Mutating a minibinder against a tail fiber assembly protein

The target is a tail fiber assembly protein: MKIYRRKADFMYLMKFDEEGQKISAVPQALANDWGGEEKLKSEGYIEISDEDWNYYTGNMGDGDNGTGYIRDSETGKPISAPARVITLEERANVLKSEYEANVKAIDEAIQIAKNNGDTEYVTELQQERQNILDEYAKKLEELTNA

The starting binder, which is the first baseline: SEQLKALEKELQEKIEAVRKLEEELKKLQKKLAELEESDEADSPDTQNKIMNVKYEIQKVEDKLRIAAFPLRILYRHVMHMAAKAAQ

Computed backbone of the complex, before any changes:
């Protein structure tokens, strides 16, 4: 294995998704341990300078939007990843996670109350469980009808 | 009882988890204020950073909302069991 002394000659083989996000990186000097450069290039890896590699790994900060860097398919150069916006899918996933956490918590409480024979408390918890279901259905309807 | 002690330990763990999220939220809110008070606040780059910090704030607020009911119901259960044990 050769060790490069100059930073400008030090290269990586990197693979990106269709949005320009880094998937994998192999130092070029180590490519033979991964089956060689020709194999990696046939699998979609491309040569990336050490300078550009520093952007994709966060060594040059988090970019203009705080979201890191992606590869611009038109120039091949690092650009700031776009600012994130909250998608409908992300909002729905949060509602689902909240619902699941609430049901798990109330079901655990109900089971403990049943094991203790506390039938009045079980009834109270079951009413709150119904409120959880109703609230989730309402919030999901509001999200999808907005 | 051993069951009550186990629930009290779980309650303390949930309280600590929420406290850590609240500390993270405070850090993000301070970062947002600094960006909004910056001389470059009107620049497109600063506005994009503001938008990303607001996104991160929303993520932490969502985690706090997800944790809120489990903590509240566990606390109520602990208090209920403690009251029953005192009878």

All structures and effects on binding here are a prediction model's estimates, presumably reasonable but not measured.

Problem: In step 1, what does the binder mutation Phe69Trp do?

Solution: The modelled interaction gets weaker. Phe69, on the binder's second helix, rests against target Asn102, Ile106, Glu128 and Ile132. The variant cannot be placed reliably, so a poor fit of the larger ring is only an inference.

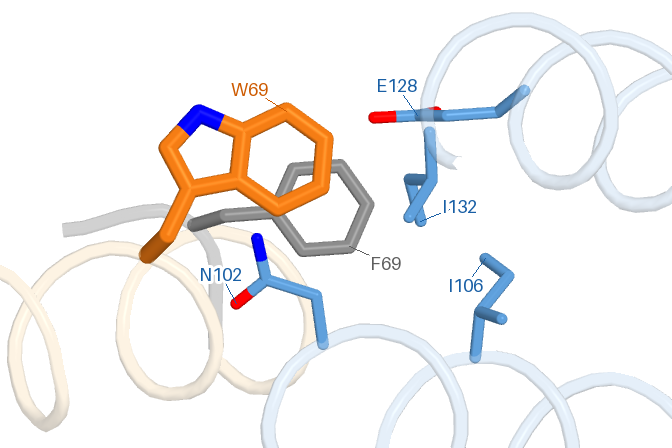
Phe69Trp beside target Asn102, Ile106, Glu128 and Ile132, with the old side chain gray, the new one orange and target residues blue. Throughout, dashed lines are the polar contacts of just the one model drawn; the text goes by what most predictions agree on, which may be fewer bonds.

Problem: How does Ile66Tyr, on the same helix, fare in step 2?

Solution: The modelled interface deteriorates sharply. Ile66 lies against target Ser97 and Glu98, where a bulky aromatic ring may lack room. No dependable pose emerges to confirm this.

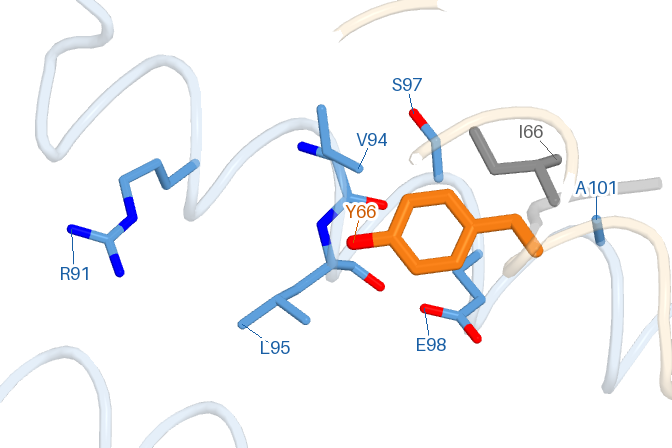
Ile66Tyr overlaid on the baseline pose, near target Ser97 and Glu98.

Problem: Step 3 tries Asp62Leu. What follows?

Solution: The variant is predicted to bind far more weakly. Asp62, on the second helix, touches target Val94. Leucine might seem a natural partner for valine, yet the binder's placement becomes uncertain, which that contact does not explain.

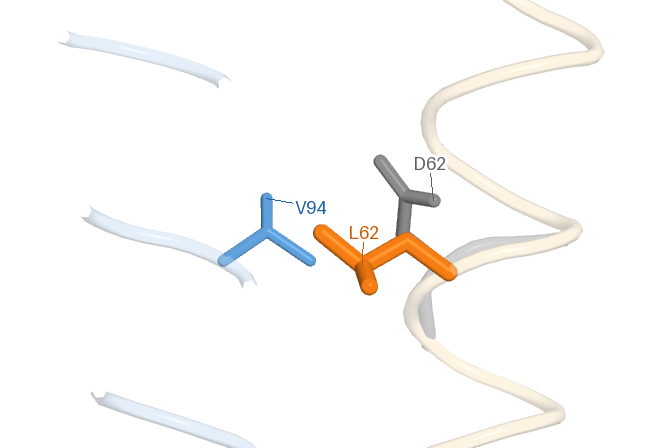
Asp62Leu overlaid on the baseline pose, beside target Val94.

Problem: What is the effect of Phe69Leu in step 4?

Solution: It is predicted to be damaging, and no trustworthy pose results. Leucine stays hydrophobic but may be too short to span the target patch from Asn102 to Glu128.

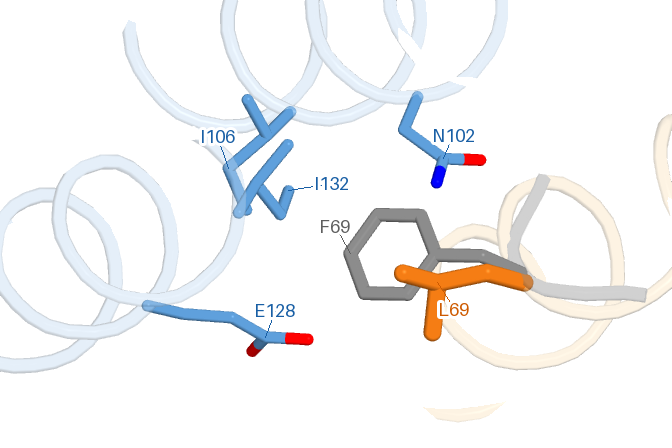
Phe69Leu among target Asn102, Ile106, Glu128 and Ile132.

Problem: Step 5 combines Tyr55Ala + Ile66Phe. What happens?

Solution: The modelled interaction gets much weaker. Alanine removes the second-helix ring that lies on target Arg84 and Ile86, while phenylalanine adds bulk where Ile66 meets the target helix. The pose is unresolved, and either mutation could be responsible.

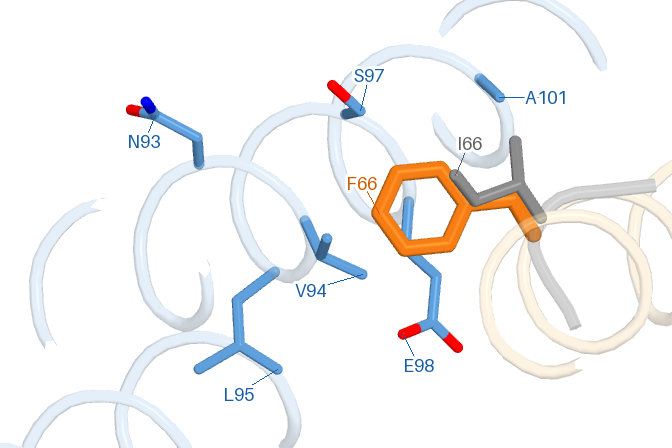
Ile66Phe overlaid on the baseline pose, near target Val94, Ser97 and Glu98.

Problem: What comes of Asp45Glu + Ile66Thr in step 6?

Solution: The pair is predicted to be very damaging, leaving no reliable pose. Asp45, on the second helix, only grazes target Asp64. Suspicion therefore leans toward the smaller, more polar threonine replacing well-packed Ile66, though neither mutation is isolated.

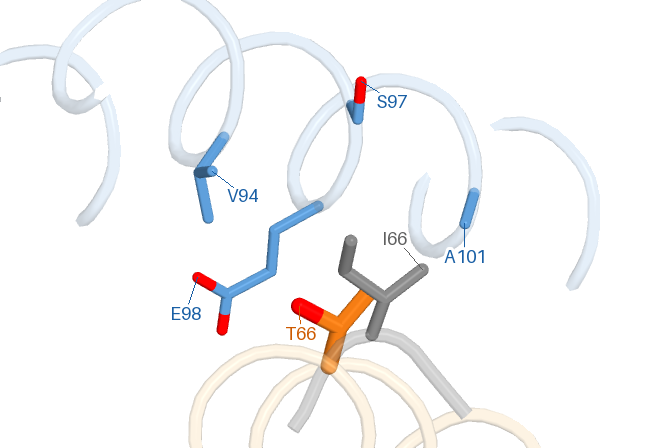
Ile66Thr overlaid on the baseline pose, near target Ser97 and Glu98.

Problem: Step 7 combines Ala17Gly + Arg65Gln. What follows?

Solution: The modelled interface improves greatly, and this variant becomes the baseline. Position 17, on the binder's first helix, has no lasting target contact before or after. On the second helix, Arg65 forms a salt bridge with target Glu98, whereas Gln65 hydrogen-bonds to it and keeps the packing. The shorter, neutral amide may fit this spot better, but a contribution from glycine cannot be excluded.

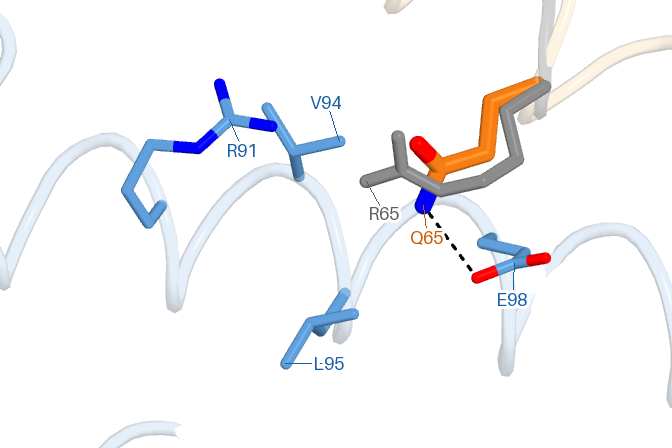
Arg65Gln beside target Arg91, Val94, Leu95 and Glu98.

Problem: How does Gln65Met + Ile66Glu fare in step 8?

Solution: Predicted binding is much weaker, with no settled placement. Methionine cannot reproduce the amide's hydrogen bond to target Glu98, and glutamate brings negative charge toward that same acid. Either could plausibly hurt.

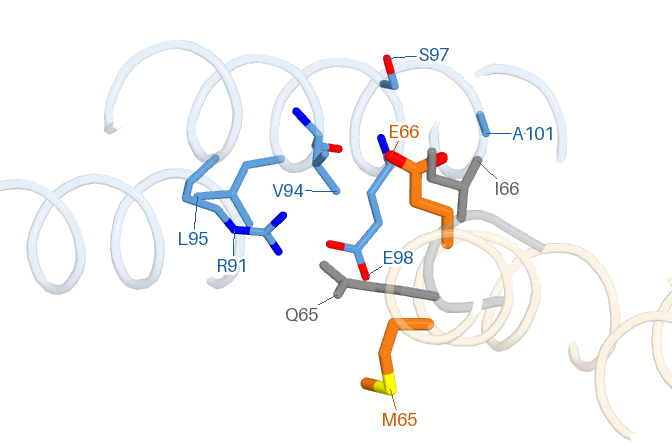
Gln65Met + Ile66Glu overlaid on the baseline pose, near target Ser97 and Glu98.

Problem: What does Glu56Asp do in step 9?

Solution: It is predicted to be tolerated, and the baseline stays. Glu56, on the second helix, has no consistent target partner, and Asp56 merely brushes target Arg84. Shortening this peripheral side chain while keeping its charge seems to matter little.

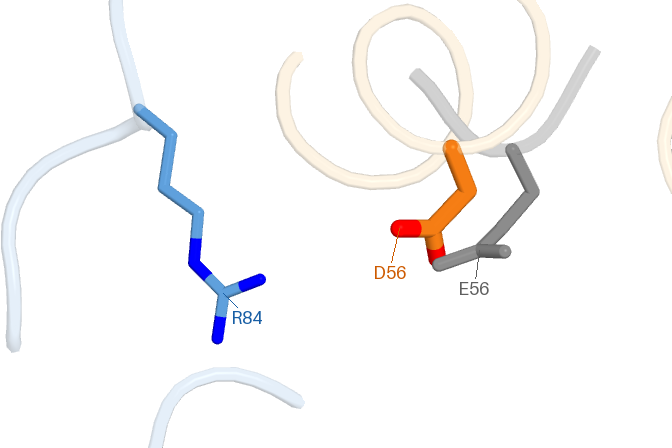
Glu56Asp near target Arg84.

Problem: Step 10 tries Phe69Trp + His80Tyr. What is the result?

Solution: The modelled interface deteriorates severely, and the binder cannot be positioned with confidence. His80, late in the second helix, hydrogen-bonds to target Asp118 and leans on target Tyr121. Both mutations enlarge a contacting ring. Tryptophan alone is unfavorable in step 1, but tyrosine's share is unknown.

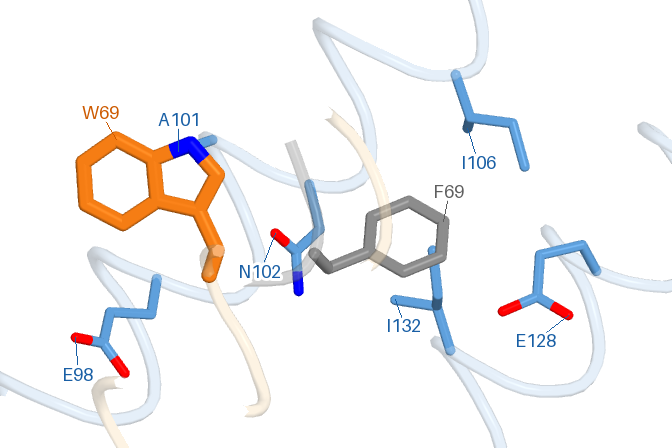
Phe69Trp among target Asn102, Ile106, Glu128 and Ile132.

Problem: What happens with Asp62Val in step 11?

Solution: The modelled interaction gets far weaker. In this baseline, Asp62 touches target Val94 and forms a salt bridge with target Arg91. Valine keeps only the Val94 contact. The binder also shifts, parting its Tyr55 from target Ile86 and its Ile66 from target Ser97. As with leucine, a hydrophobic side chain seems a poor substitute for this short acid.

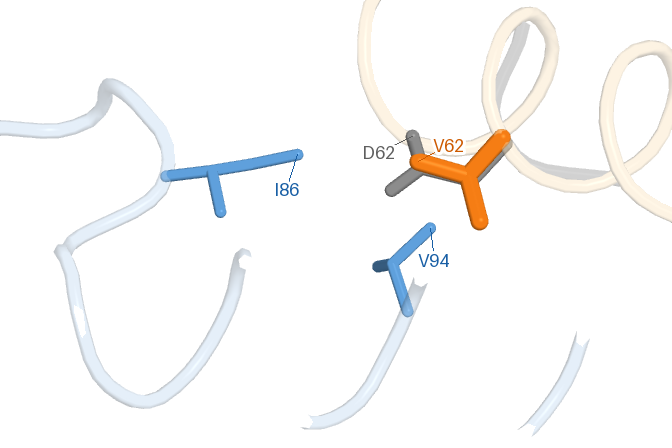
Asp62Val near target Ile86 and Val94, with the old binder overlaid on the new pose.

Problem: Step 12 introduces Phe69Arg. How does it fare?

Solution: Predicted binding is about the same, so the baseline keeps Phe69. Arginine still touches target Asn102 and Ile132, gives up Ile106, and forms salt bridges with target Glu128 and Glu135. Binder Pro70 gains contact with target Asn102, while binder Lys84 loses its packing against target Asp118. Charge pairing may offset the lost packing.

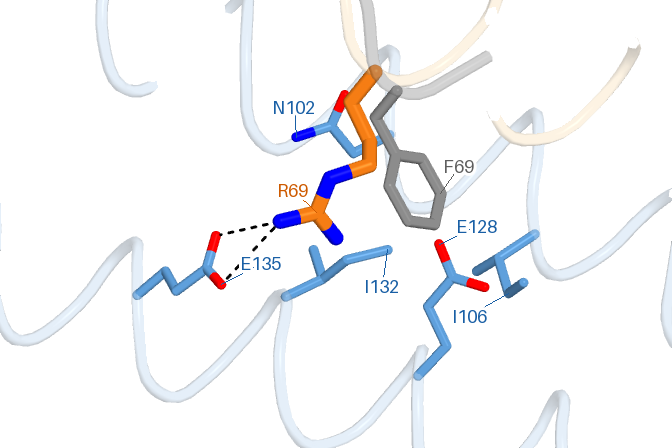
Phe69Arg among target Asn102, Ile106, Glu128, Ile132 and Glu135.

Problem: What does Pro70Asp do in step 13?

Solution: It is predicted to be highly damaging. Pro70, in the second helix, sits against target Ala101 and Ala105. The variant has no credible pose, but burying a charge against these small nonpolar residues would probably be costly.

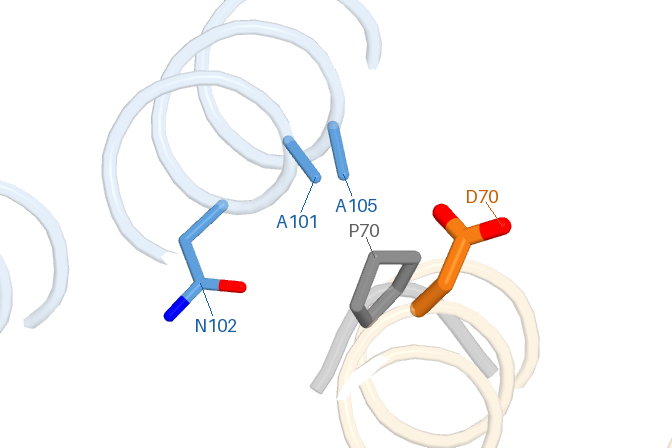
Pro70Asp overlaid on the baseline pose, near target Ala101, Asn102 and Ala105.

Problem: Step 14 pairs Asp62Glu + Lys84Tyr. What follows?

Solution: The variant is predicted to bind much more weakly. Glu62 still touches target Val94 but lacks the salt bridge to target Arg91, despite keeping the charge. Near the binder's end, Tyr84 rests on target Asp118 without lysine's salt bridge. Either loss may contribute.

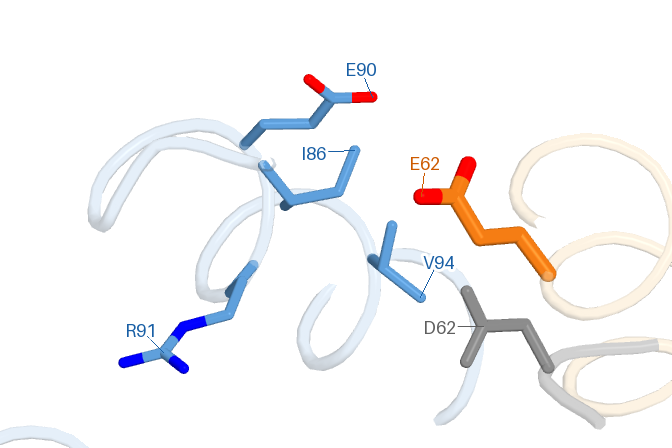
Asp62Glu beside target Ile86, Glu90, Arg91 and Val94.

Problem: What is the effect of Phe69Arg + Pro70Ala in step 15?

Solution: The modelled interface deteriorates greatly, and the binder sits differently. Arg69 touches only target Asn102, and Ala70 grazes that residue instead of resting on target Ala101 and Ala105. Since Phe69Arg alone is tolerated, losing proline is the likely cause, at least alongside arginine. Its ring may provide both packing and a suitable local helix shape.

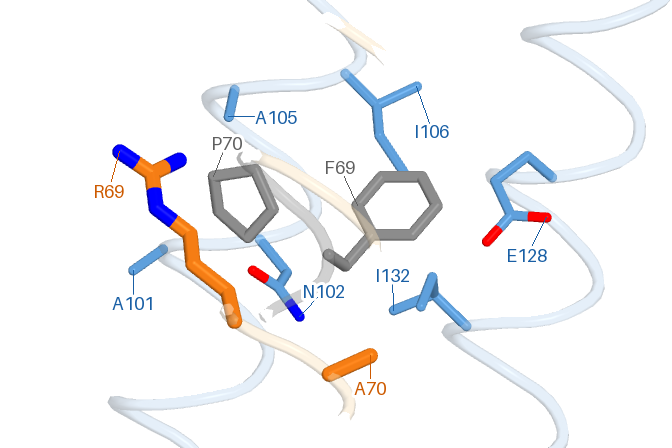
Phe69Arg + Pro70Ala near target Ala101, Asn102, Ala105 and Glu128.

Problem: How does Ile73Leu fare in step 16?

Solution: The modelled interaction gets stronger, and the mutation joins the baseline. At this second-helix position, both side chains touch target Ala105 and Ile106, so the contacts do not explain the gain. Leucine's different branching or greater preference for helices may help.

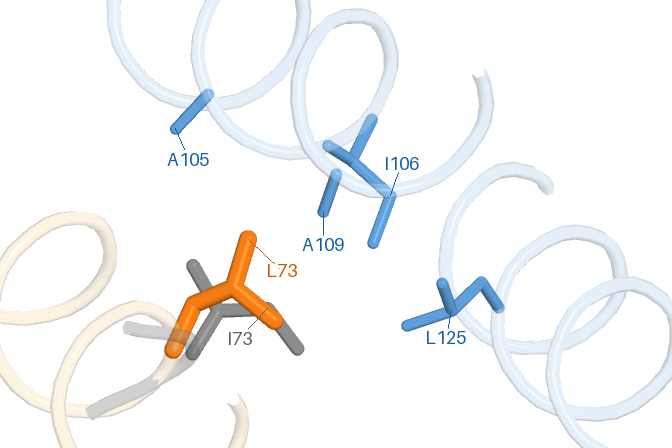
Ile73Leu among target Ala105, Ile106, Ala109 and Leu125.

Problem: Step 17 tries Met51Gln. What happens?

Solution: The modelled interaction is essentially unchanged, and the mutation is not kept. Met51, on the second helix, only skims target loop residues Ala83, Arg84 and Val85, and glutamine makes no persistent contact. Binder Asp45 comes near the like-charged target Asp64 without evident cost.

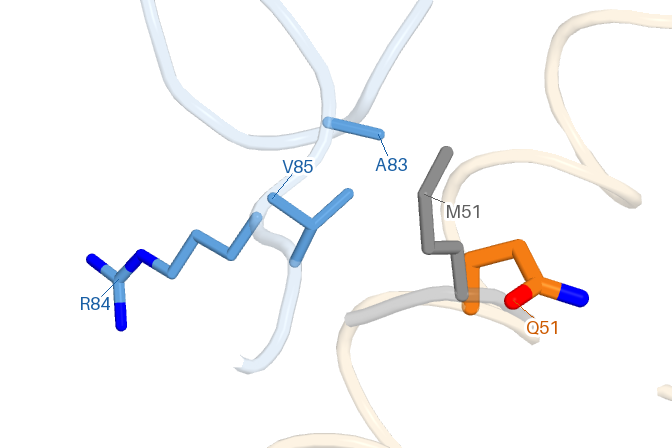
Met51Gln beside target Ala83, Arg84 and Val85.

Problem: In step 18, what does Phe69Leu do on the current baseline?

Solution: Predicted binding is far weaker. Leucine touches target Asn102 and Ile132 but no longer reaches Glu128. Elsewhere, binder Gln3 loses its hydrogen bond to target Asn116, binder Arg76 its salt bridge with target Glu128, and binder His77 its contact with target Ala109. A new hydrogen bond from His77 to target Tyr121 and packing of Pro70 against target Asn102 apparently fail to compensate.

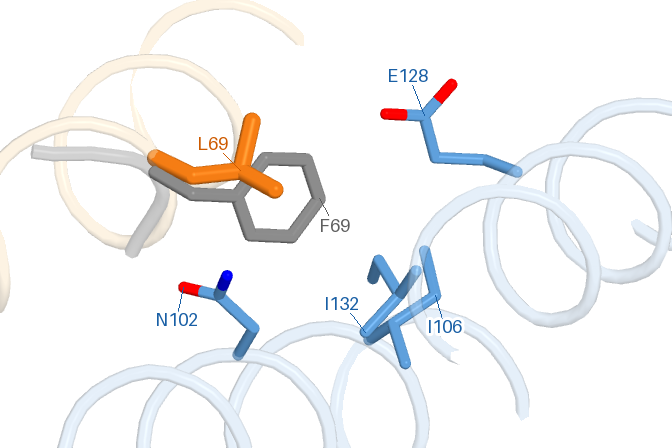
Phe69Leu beside target Asn102, Ile106, Glu128 and Ile132.

Problem: What comes of Phe69Ser in step 19?

Solution: It is predicted to be damaging. Serine hydrogen-bonds to target Glu98 and Asn102 but leaves Glu128 and Ile132. The binder gains contacts with target Gly66 and Asn102, while its Gln3, Pro70 and His77 lose those with target Asn116, Ala105 and Ile112, respectively. Local hydrogen bonds seem not to replace a longer side chain's reach.

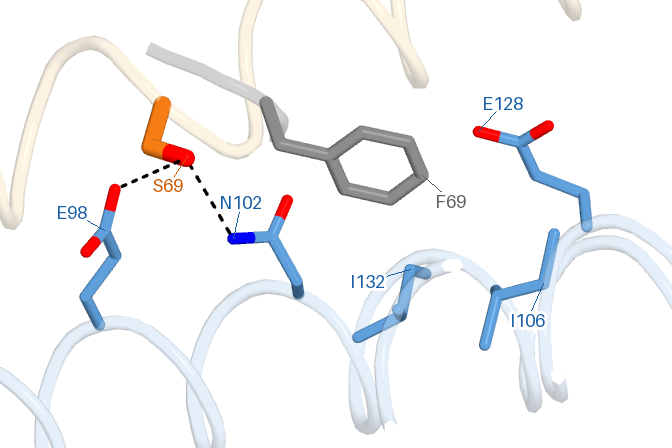
Phe69Ser among target Glu98, Asn102, Ile106, Glu128 and Ile132.

The best design overall carries Ala17Gly + Arg65Gln + Ile73Leu and is predicted to bind far more tightly than the starting binder: SEQLKALEKELQEKIEGVRKLEEELKKLQKKLAELEESDEADSPDTQNKIMNVKYEIQKVEDKLQIAAFPLRLLYRHVMHMAAKAAQ

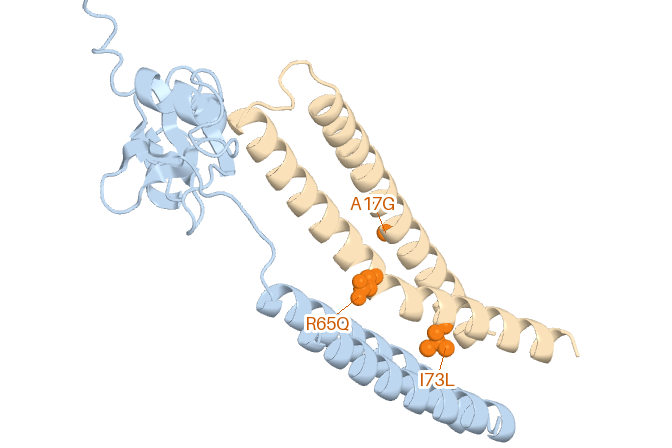
The final complex, with the target pale blue, the binder pale orange and side chains that differ from the start as orange spheres.

The predictions favor an interface carried by the binder's second helix. At its center they prefer a short acid, Asp62, beside target Val94; Ile66 against target Ser97 and Glu98; Pro70 on target Ala101 and Ala105; and hydrophobic Leu73 on target Ala105 and Ile106. The amide of Gln65, hydrogen-bonded to target Glu98, is favored in company with Gly17. Binder position 69 appears to need a side chain that reaches both target Glu128 and Ile132, as phenylalanine and arginine do.

Around this center, binder Tyr55 covers the target loop from Arg84 to Ile86, binder His77 and His80 meet target Tyr121, and positively charged binder Arg76 and Lys84 pair with target Glu128 and Asp118, though none is tested alone. Peripheral binder positions 51 and 56 tolerate the mutations tried. The predictions argue against replacing Asp62 or Pro70, against aromatic and possibly polar side chains at 66, and against tryptophan, leucine or serine at 69.